# Editing a minibinder against 2-aminophenol 1,6-dioxygenase

The target was the alpha subunit of 2-aminophenol 1,6-dioxygenase from Comamonas testosteroni.

Target sequence: TVVSAFLVPGTPLPQLKPEVPSWGQLAAATERAGKALAASRPDVVLVYSTQWLAVLDQQWLTRPRSEGVHVDENWYEFGDLAYDIRADTALAEACVTSSPLHGVHARGVNYDGFPIDTGTITACTLMGIGTDAFPLVVGSNNLYHSGEITEKLAALAVDCAKDQNKRVAVVGVGGLSGSLFREEIDPREDRIANEEDDKWNRRVLKLIEAGDVSALREAMPVYAKEARVDMGFKHLHWILGALKGKFSGANVLGYGPSYGSGAAVIEFRL

Starting binder: GVEEIAKKLEEYSAPYNPYVQYVIKQIAEELKKLAEEGGTYKDMAKVLEKLIEILENQFAIGGTLKKVLEFVKGLVEEEEQ

Predicted complex (target, then binder):
């Protein structure tokens, strides 16, 4: 049973420099989402981060504990990202086994030193997940998978959790509009790179708030293309797949820029 | 050949962080698989170009992944000629 669902930013800037007001409010909103997640009392959190870049096969994190210090290849000048993440290995292995039954080649990743992506790390840190109390199943962003395949993967993960009698929280990690400033900016002057991106982001957020899934699905392909949405908005596809395309509305807890890109924190109402 | 291109991808990723190395190793494996299936250097250049395009919004001011991919695409295009 899915008990809660959230969309949160994958950018580490809110975590690394919360003293920047626009980034700090995203961090605070993500922390609030984490409290709401905890209140829903899940046994496991199903996480998809657009930043876990996979090329071959679907990958599922089957390593029981992943710890280290990650250096983001874009934002390293703002600091490093320490992590210590727990996975639900029984559920992750079930996802590996189930994926080919749904036509998706898959593997588990469990080797020493497997690097966890920025999006997964920062979501875990700010939401307080990936702990013993809230262990994860993390699915990769295979760069060749469509939104439709991504929805199928989320749905099969929920089905696997149901077979194991587990309560599930679903988290999609990634951004909205994807245009980035390519030169150094003053962080206090950060903004959405384009007014048209900001308009698109706000329109889609209103559709999500309203729970208008039909209108949302109609808008998603145009939005993803015109606003260059992070990985085609597959992190929303992950959430839609897990919810079987049904939710009654949402609360947008935060919205703001991340070096030109758009970022939001969304708590879905089931 | 193809093994040399795959090796160059891995060699040029070596001084970077483990995450970049992980992504590059997957791309090298894809190119090796493409070659085993009869792919040409033209096919490899198309794969690299597509990946660069998909990853456009993952590249920022410190991004090294784009630098590695574009360098290797150039090597592949030289081999095609």
């Amino acid at each position: 049973t899915v008990v809660s669902a959230f969309l949160v930013p994958g950018t580490p800037l809110p975590q690394l420099k919360p003293e920047v007001p626009s980034w700090g409010q995203l961090a605070a909103a993500t922390e609030r989402a984490g409290k709401a997640l905890a209140a829903s009392r899940p046994d496991v959190v199903l996480v998809y981060s657009t930043q876990w870049l996979a090329v071959l096969d679907q990958q599922w994190l089957t390593r029981p504990r992943s710890e280290g210090v990650h250096v983001d290849e874009n934002w390293y000048e703002f600091g490093d990202l320490a992590y210590d993440i727990r996975a639900d290995t029984a559920l992750a292995e079930a996802c590996v086994t189930s994926s080919p039954l749904h036509g998706v080649h898959a593997r588990g990743v469990n080797y020493d030193g497997f690097p966890i992506d920025t999006g997964t790390i920062t979501a875990c840190t700010l939401m307080g997940i990936g702990t013993d109390a809230f262990p994860l199943v993390v699915g990769s962003n295979n760069l060749y998978h469509s939104g439709e395949i991504t929805e199928k993967l989320a749905a099969l993960a929920v089905d696997c959790a149901k077979d194991q009698n587990k309560r599930v929280a679903v988290v999609g990690v990634g951004g909205l509009s994807g245009s980035l400033f390519r030169e150094e900016i003053d962080p206090r002057e950060d903004r959405i790179a384009n007014e048209e991106d900001d308009k698109w982001n706000r329109r889609v957020l209103k559709l999500i708030e309203a729970g208008d899934v039909s209108a949302l699905r109609e808008a998603m392909p145009v939005y993803a293309k015109e606003a260059r949405v992070d990985m085609g908005f597959k992190h929303l596809h992950w959430i839609l797949g897990a919810l079987k395309g049904k939710f009654s509305g949402a609360n947008v807890l935060g919205y703001g820029p991340s070096y030109g890109s758009g970022a939001a924190v969304i708590e879905f109402r089931l | 050949g193809v093994e040399e291109i795959a090796k160059k991808l891995e060699e040029y990723s070596a001084p970077y962080n483990p995450y970049v190395q992980y992504v590059i190793k997957q791309i090298a494996e894809e190119l090796k698989k493409l070659a085993e299936e009869g792919g040409t250097y033209k096919d490899m250049a198309k794969v690299l170009e597509k990946l660069i395009e998909i990853l456009e919004n993952q590249f920022a001011i410190g991004g090294t992944l784009k630098k590695v991919l574009e360098f290797v695409k150039g090597l592949v295009e030289e081999e095609e000629q």

All structures and outcomes here are model predictions, and experiments might tell a different story.

## 1. Y to R at position 19

Against the incumbent, Y to R at position 19 gave weaker predicted binding. The tyrosine, on binder helix 2, had hydrogen-bonded to the backbone of target Q51 and L53 and packed against L53, P115 and D117. Arginine kept the last two and reached target H70 and T118, but gave up the backbone bonds, which probably mattered more.

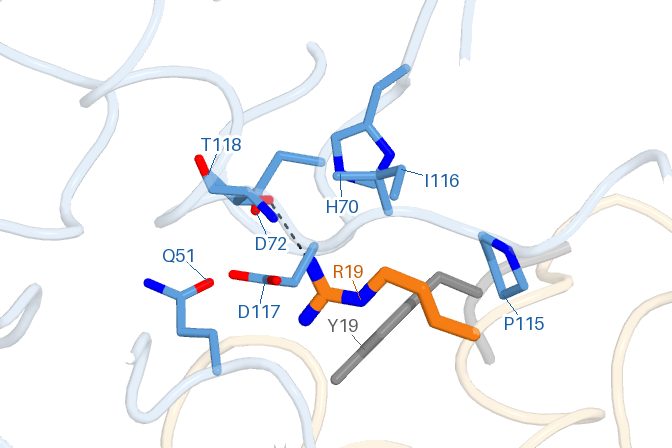
Y to R at position 19 near target Q51, H70, P115 and D117, with the old side chain gray, the new one orange and target residues blue. Dashes in these pictures mark polar contacts in a single prediction; the description keeps to bonds found in a majority of the models.

## 2. V to M at position 23, Q to Y at position 26

Here V to M at position 23 and Q to Y at position 26 lowered predicted binding sharply. On helix 2, V23 had rested against target L53, while Q26 had hydrogen-bonded to target Q59 and the backbone of L53 and V55. The larger replacements may have crowded this loop, but the mutant could not be placed reliably, and neither edit could be singled out.

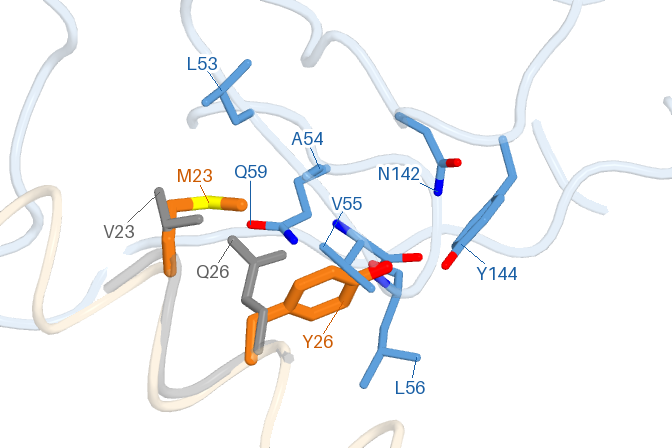
V to M at position 23 and Q to Y at position 26, laid onto the earlier pose beside target L53, V55 and Q59.

## 3. N to T at position 57

N to T at position 57 looked like a possible no-op for predicted affinity. The asparagine, in a binder loop, only grazed target R228, and threonine just brushed R228 and V229. The edit was not kept.

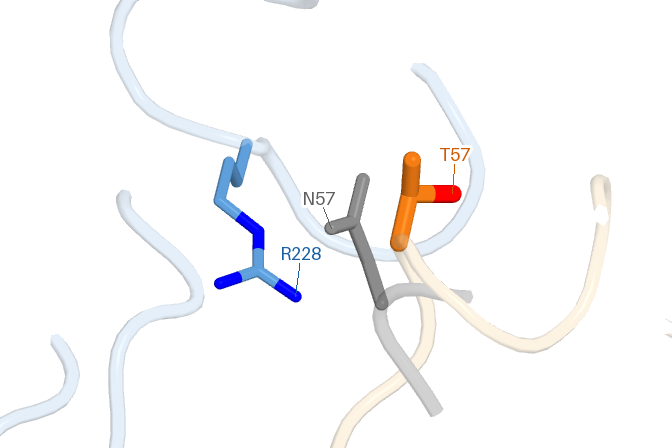
N to T at position 57 near target R228, with the old binder laid onto the new pose.

## 4. Y to E at position 16, T to V at position 64

With Y to E at position 16 and T to V at position 64, modelled affinity held. Loop position 16 had no lasting target contact in either form. On helix 4, valine turned a glancing touch on target E73 into packing and a backbone hydrogen bond, but the pair brought no clear benefit and was dropped.

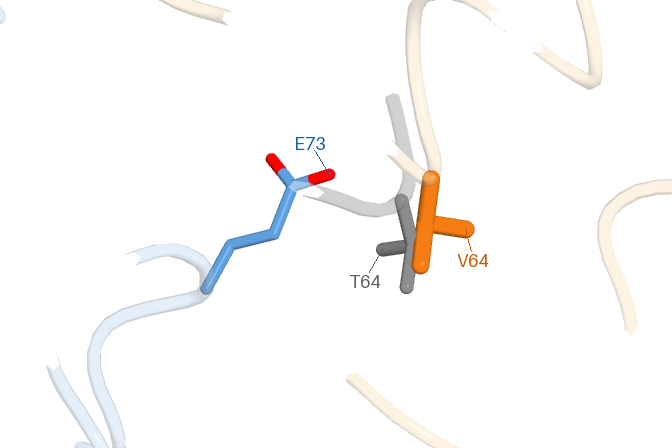
T to V at position 64 beside target E73.

## 5. Y to R at position 22, E to D at position 30

Compared with the incumbent, Y to R at position 22 plus E to D at position 30 was predicted to bind far more weakly. Arginine stayed against target F114 and P115 but traded the tyrosine's hydrogen bonds with W52 and Q59 for one to the L53 backbone. Further along helix 2, the shorter aspartate still hydrogen-bonded to target Y144 but no longer packed on it. Either edit could have been responsible.

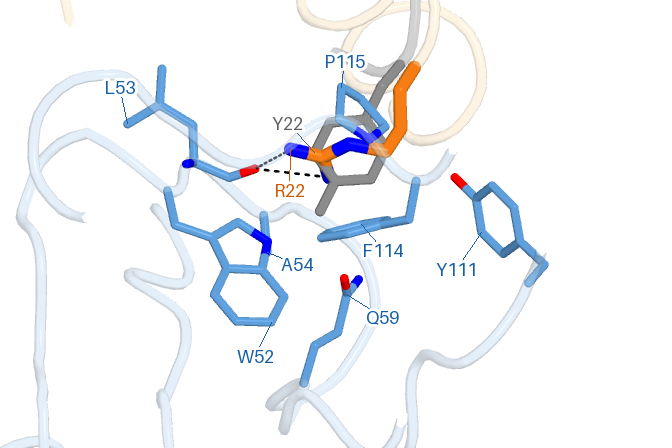
Y to R at position 22 among target W52, Q59, F114 and P115.

## 6. L to F at position 65

L to F at position 65 kept computed binding steady. The larger ring reached from helix 4 to pack against target L53, which leucine had only skimmed. The extra contact made no evident difference, and leucine stayed.

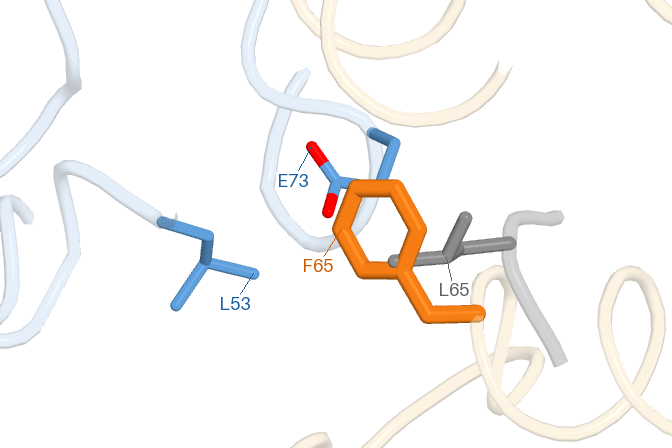
L to F at position 65 near target L53 and E73.

## 7. Q to T at position 58

Q to T at position 58 was possibly neutral for predicted affinity. Both residues packed against target M231 from a binder loop. Neighboring binder residues F59 and A60 picked up contacts with target N74 and Q51, respectively, but the incumbent stood.

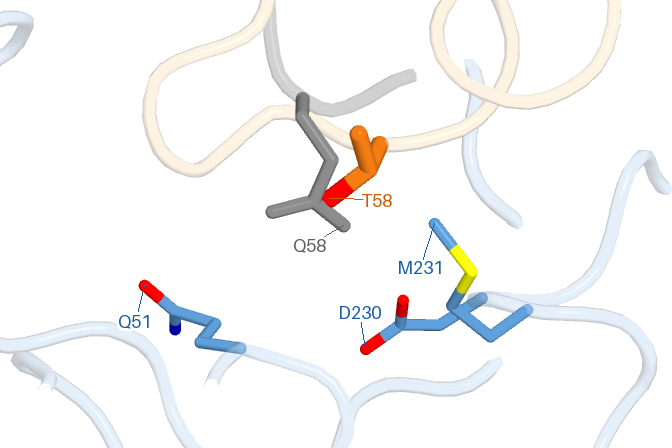
Q to T at position 58 near target D230 and M231.

## 8. E to L at position 30

When E to L at position 30 went into the binder, predicted affinity rose. Glutamate had touched target V55 and L56 and both packed on and hydrogen-bonded to Y144. Leucine kept only the Y144 packing, plausibly a better use of that aromatic ring than burying a charge beside it.

Nearby, binder E29 gained a salt bridge to target R107, the backbone of binder V47 hydrogen-bonded to Y144, and binder L51 reached target V55. This mutant became the incumbent.

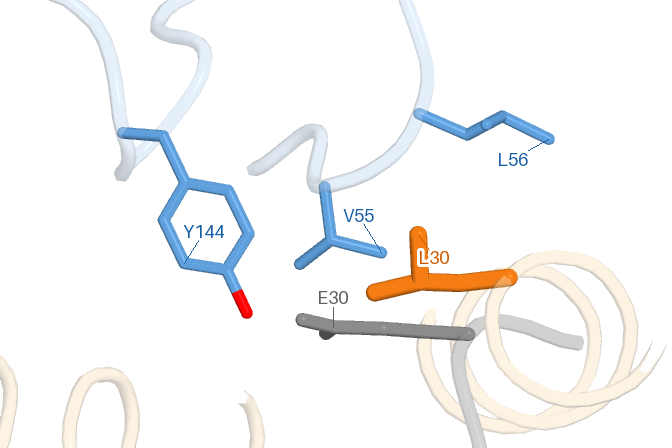
E to L at position 30 beside target V55, L56 and Y144.

## 9. L to I at position 30

Next to the new incumbent, L to I at position 30 was far weaker in predicted binding. Isoleucine packed on target V55 and L56 instead of Y144, and binder G63 and T64 lost their backbone bonds to target E73. The two residues are equally large and similarly greasy, so isoleucine's branch close to the backbone was the likely problem.

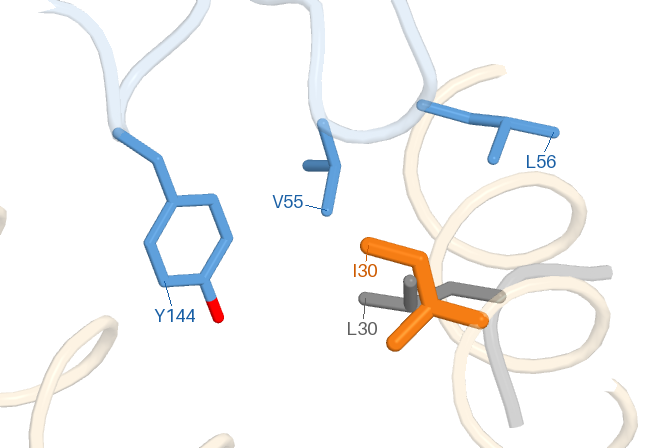
L to I at position 30 beside target V55, L56 and Y144.

## 10. L to I at position 30, K to W at position 33

Here L to I at position 30 with K to W at position 33 lowered modelled binding. Isoleucine again missed target Y144, touching V55 instead. Lysine had grazed target L56, whereas tryptophan found no steady partner. The drop was milder than with isoleucine alone, which the tryptophan's contacts did not explain.

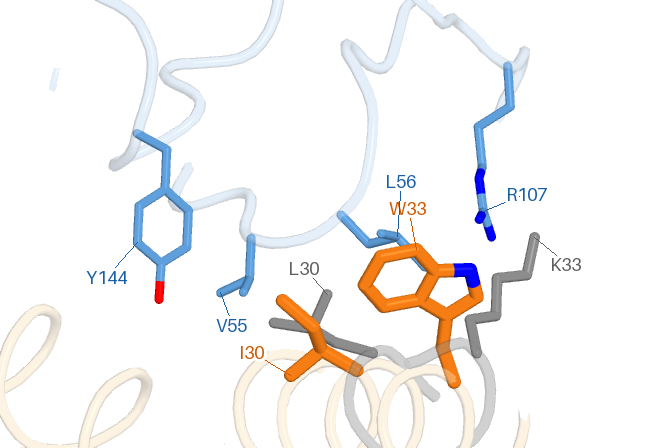
L to I at position 30 and K to W at position 33 near target V55, L56, R107 and Y144.

## 11. L to N at position 51

L to N at position 51 raised a flag for a possible large loss of predicted affinity. From helix 3, leucine had packed against target V55, L143 and Y144. Asparagine offered only a hydrogen bond to Y144, probably poor compensation for leaving that hydrophobic patch uncovered.

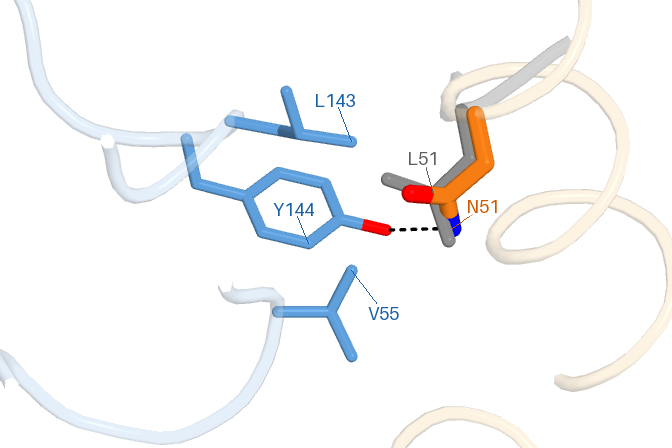
L to N at position 51 facing target V55, L143 and Y144.

## 12. L to A at position 30

With L to A at position 30, expected affinity fell steeply. Alanine touched target L56 but seemed too short to reach Y144, and binder L51 lost its contact with target V55. As with isoleucine, being hydrophobic was apparently not enough.

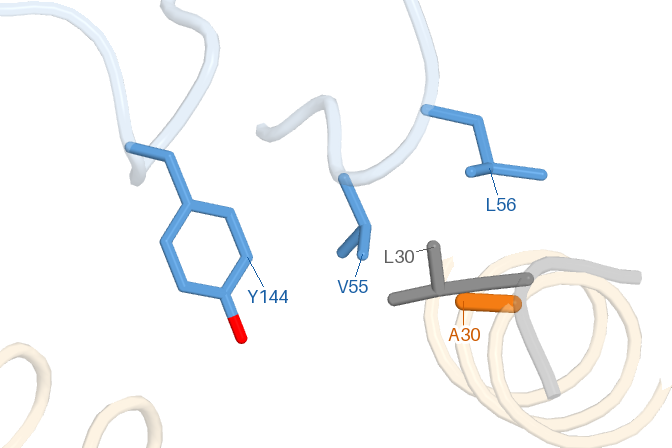
L to A at position 30 near target V55, L56 and Y144.

## 13. Q to Y at position 26

Relative to the incumbent, Q to Y at position 26 left predicted binding much weaker. Glutamine's amide, both a donor and an acceptor, had hydrogen-bonded to target Q59 and the backbone of L53, V55 and L56. Tyrosine packed against target L56, Q59 and R107 but kept none of those bonds. This edit may therefore also have contributed to the drop in mutant 2.

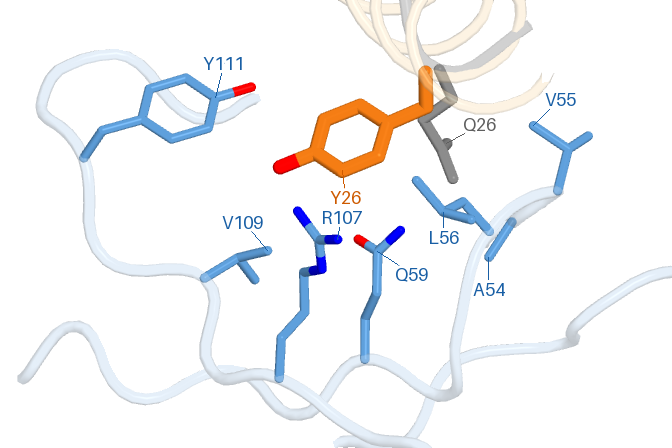
Q to Y at position 26 among target V55, L56, Q59 and R107.

## 14. Y to I at position 19, I to P at position 27

Y to I at position 19 together with I to P at position 27 cut computed binding heavily. Isoleucine preserved the packing on target H70, P115 and D117 but, like arginine earlier, lost the backbone bonds to Q51 and L53. Proline gave up a faint contact with target V55 and may have distorted helix 2. Their effects could not be separated.

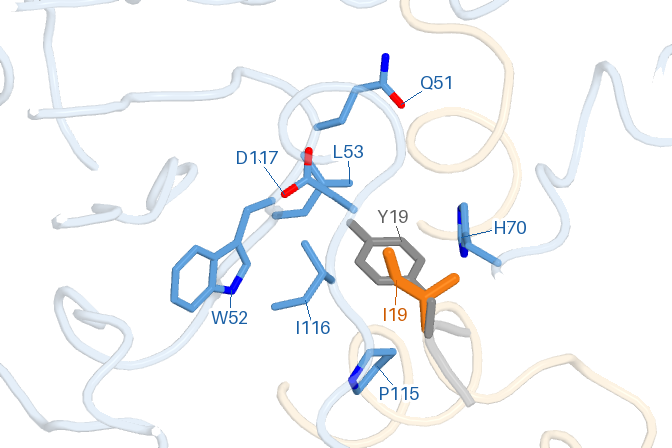
Y to I at position 19 near target Q51, L53, H70, P115 and D117.

## 15. A to V at position 6, Y to D at position 22

A to V at position 6 with Y to D at position 22 signalled a possible gain in predicted affinity. Position 6, on helix 1, had no steady target contact before or after. Aspartate still packed on target F114 and P115 but exchanged the tyrosine's hydrogen bonds with W52 and Q59 for one with Y111.

Binder P18 also settled onto target P115, while binder Y19 let go of P115 and the L53 backbone. A smaller residue at 22 may have let the helix seat better, though neither edit was tested alone. Both were kept.

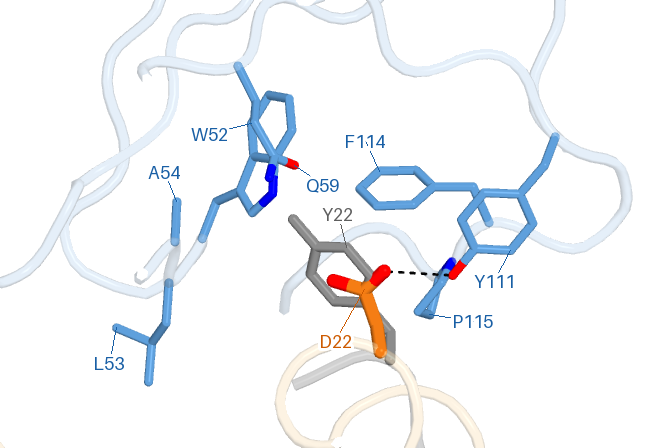
Y to D at position 22 among target W52, Y111, F114 and P115.

## What this target wants

The best design carried A to V at position 6, Y to D at position 22 and E to L at position 30. It was predicted to bind far better than the start, with a confidently modelled interface.

Final binder: GVEEIVKKLEEYSAPYNPYVQDVIKQIAELLKKLAEEGGTYKDMAKVLEKLIEILENQFAIGGTLKKVLEFVKGLVEEEEQ

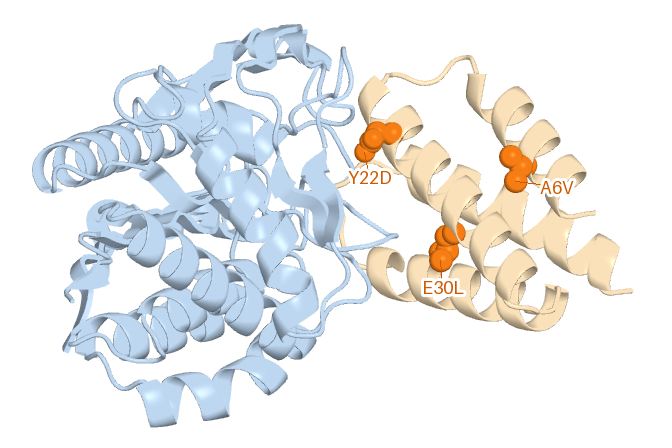
The final complex, with the target pale blue, the binder pale orange and side chains that differ from the start as orange spheres.

The predictions favored leucines at binder positions 30 and 51, covering target Y144 and, from position 51, V55 and L143. They also favored side chains that hydrogen-bond to the backbone of the target's Q51 to L56 loop: tyrosine at binder position 19 and glutamine at 26. Aspartate facing target Y111 appeared to suit position 22, although it was tested only alongside valine at 6.

Binder residues 57 to 64 extended the interface to target E73, N74 and M231, partly through backbone bonds, but edits at 57, 58, 64 and 65 changed little. The predictions argued against isoleucine or alanine at 30, asparagine at 51, tyrosine at 26 and arginine at 19. Arginine at 22 and proline at 27 remained suspects, having appeared only in paired edits.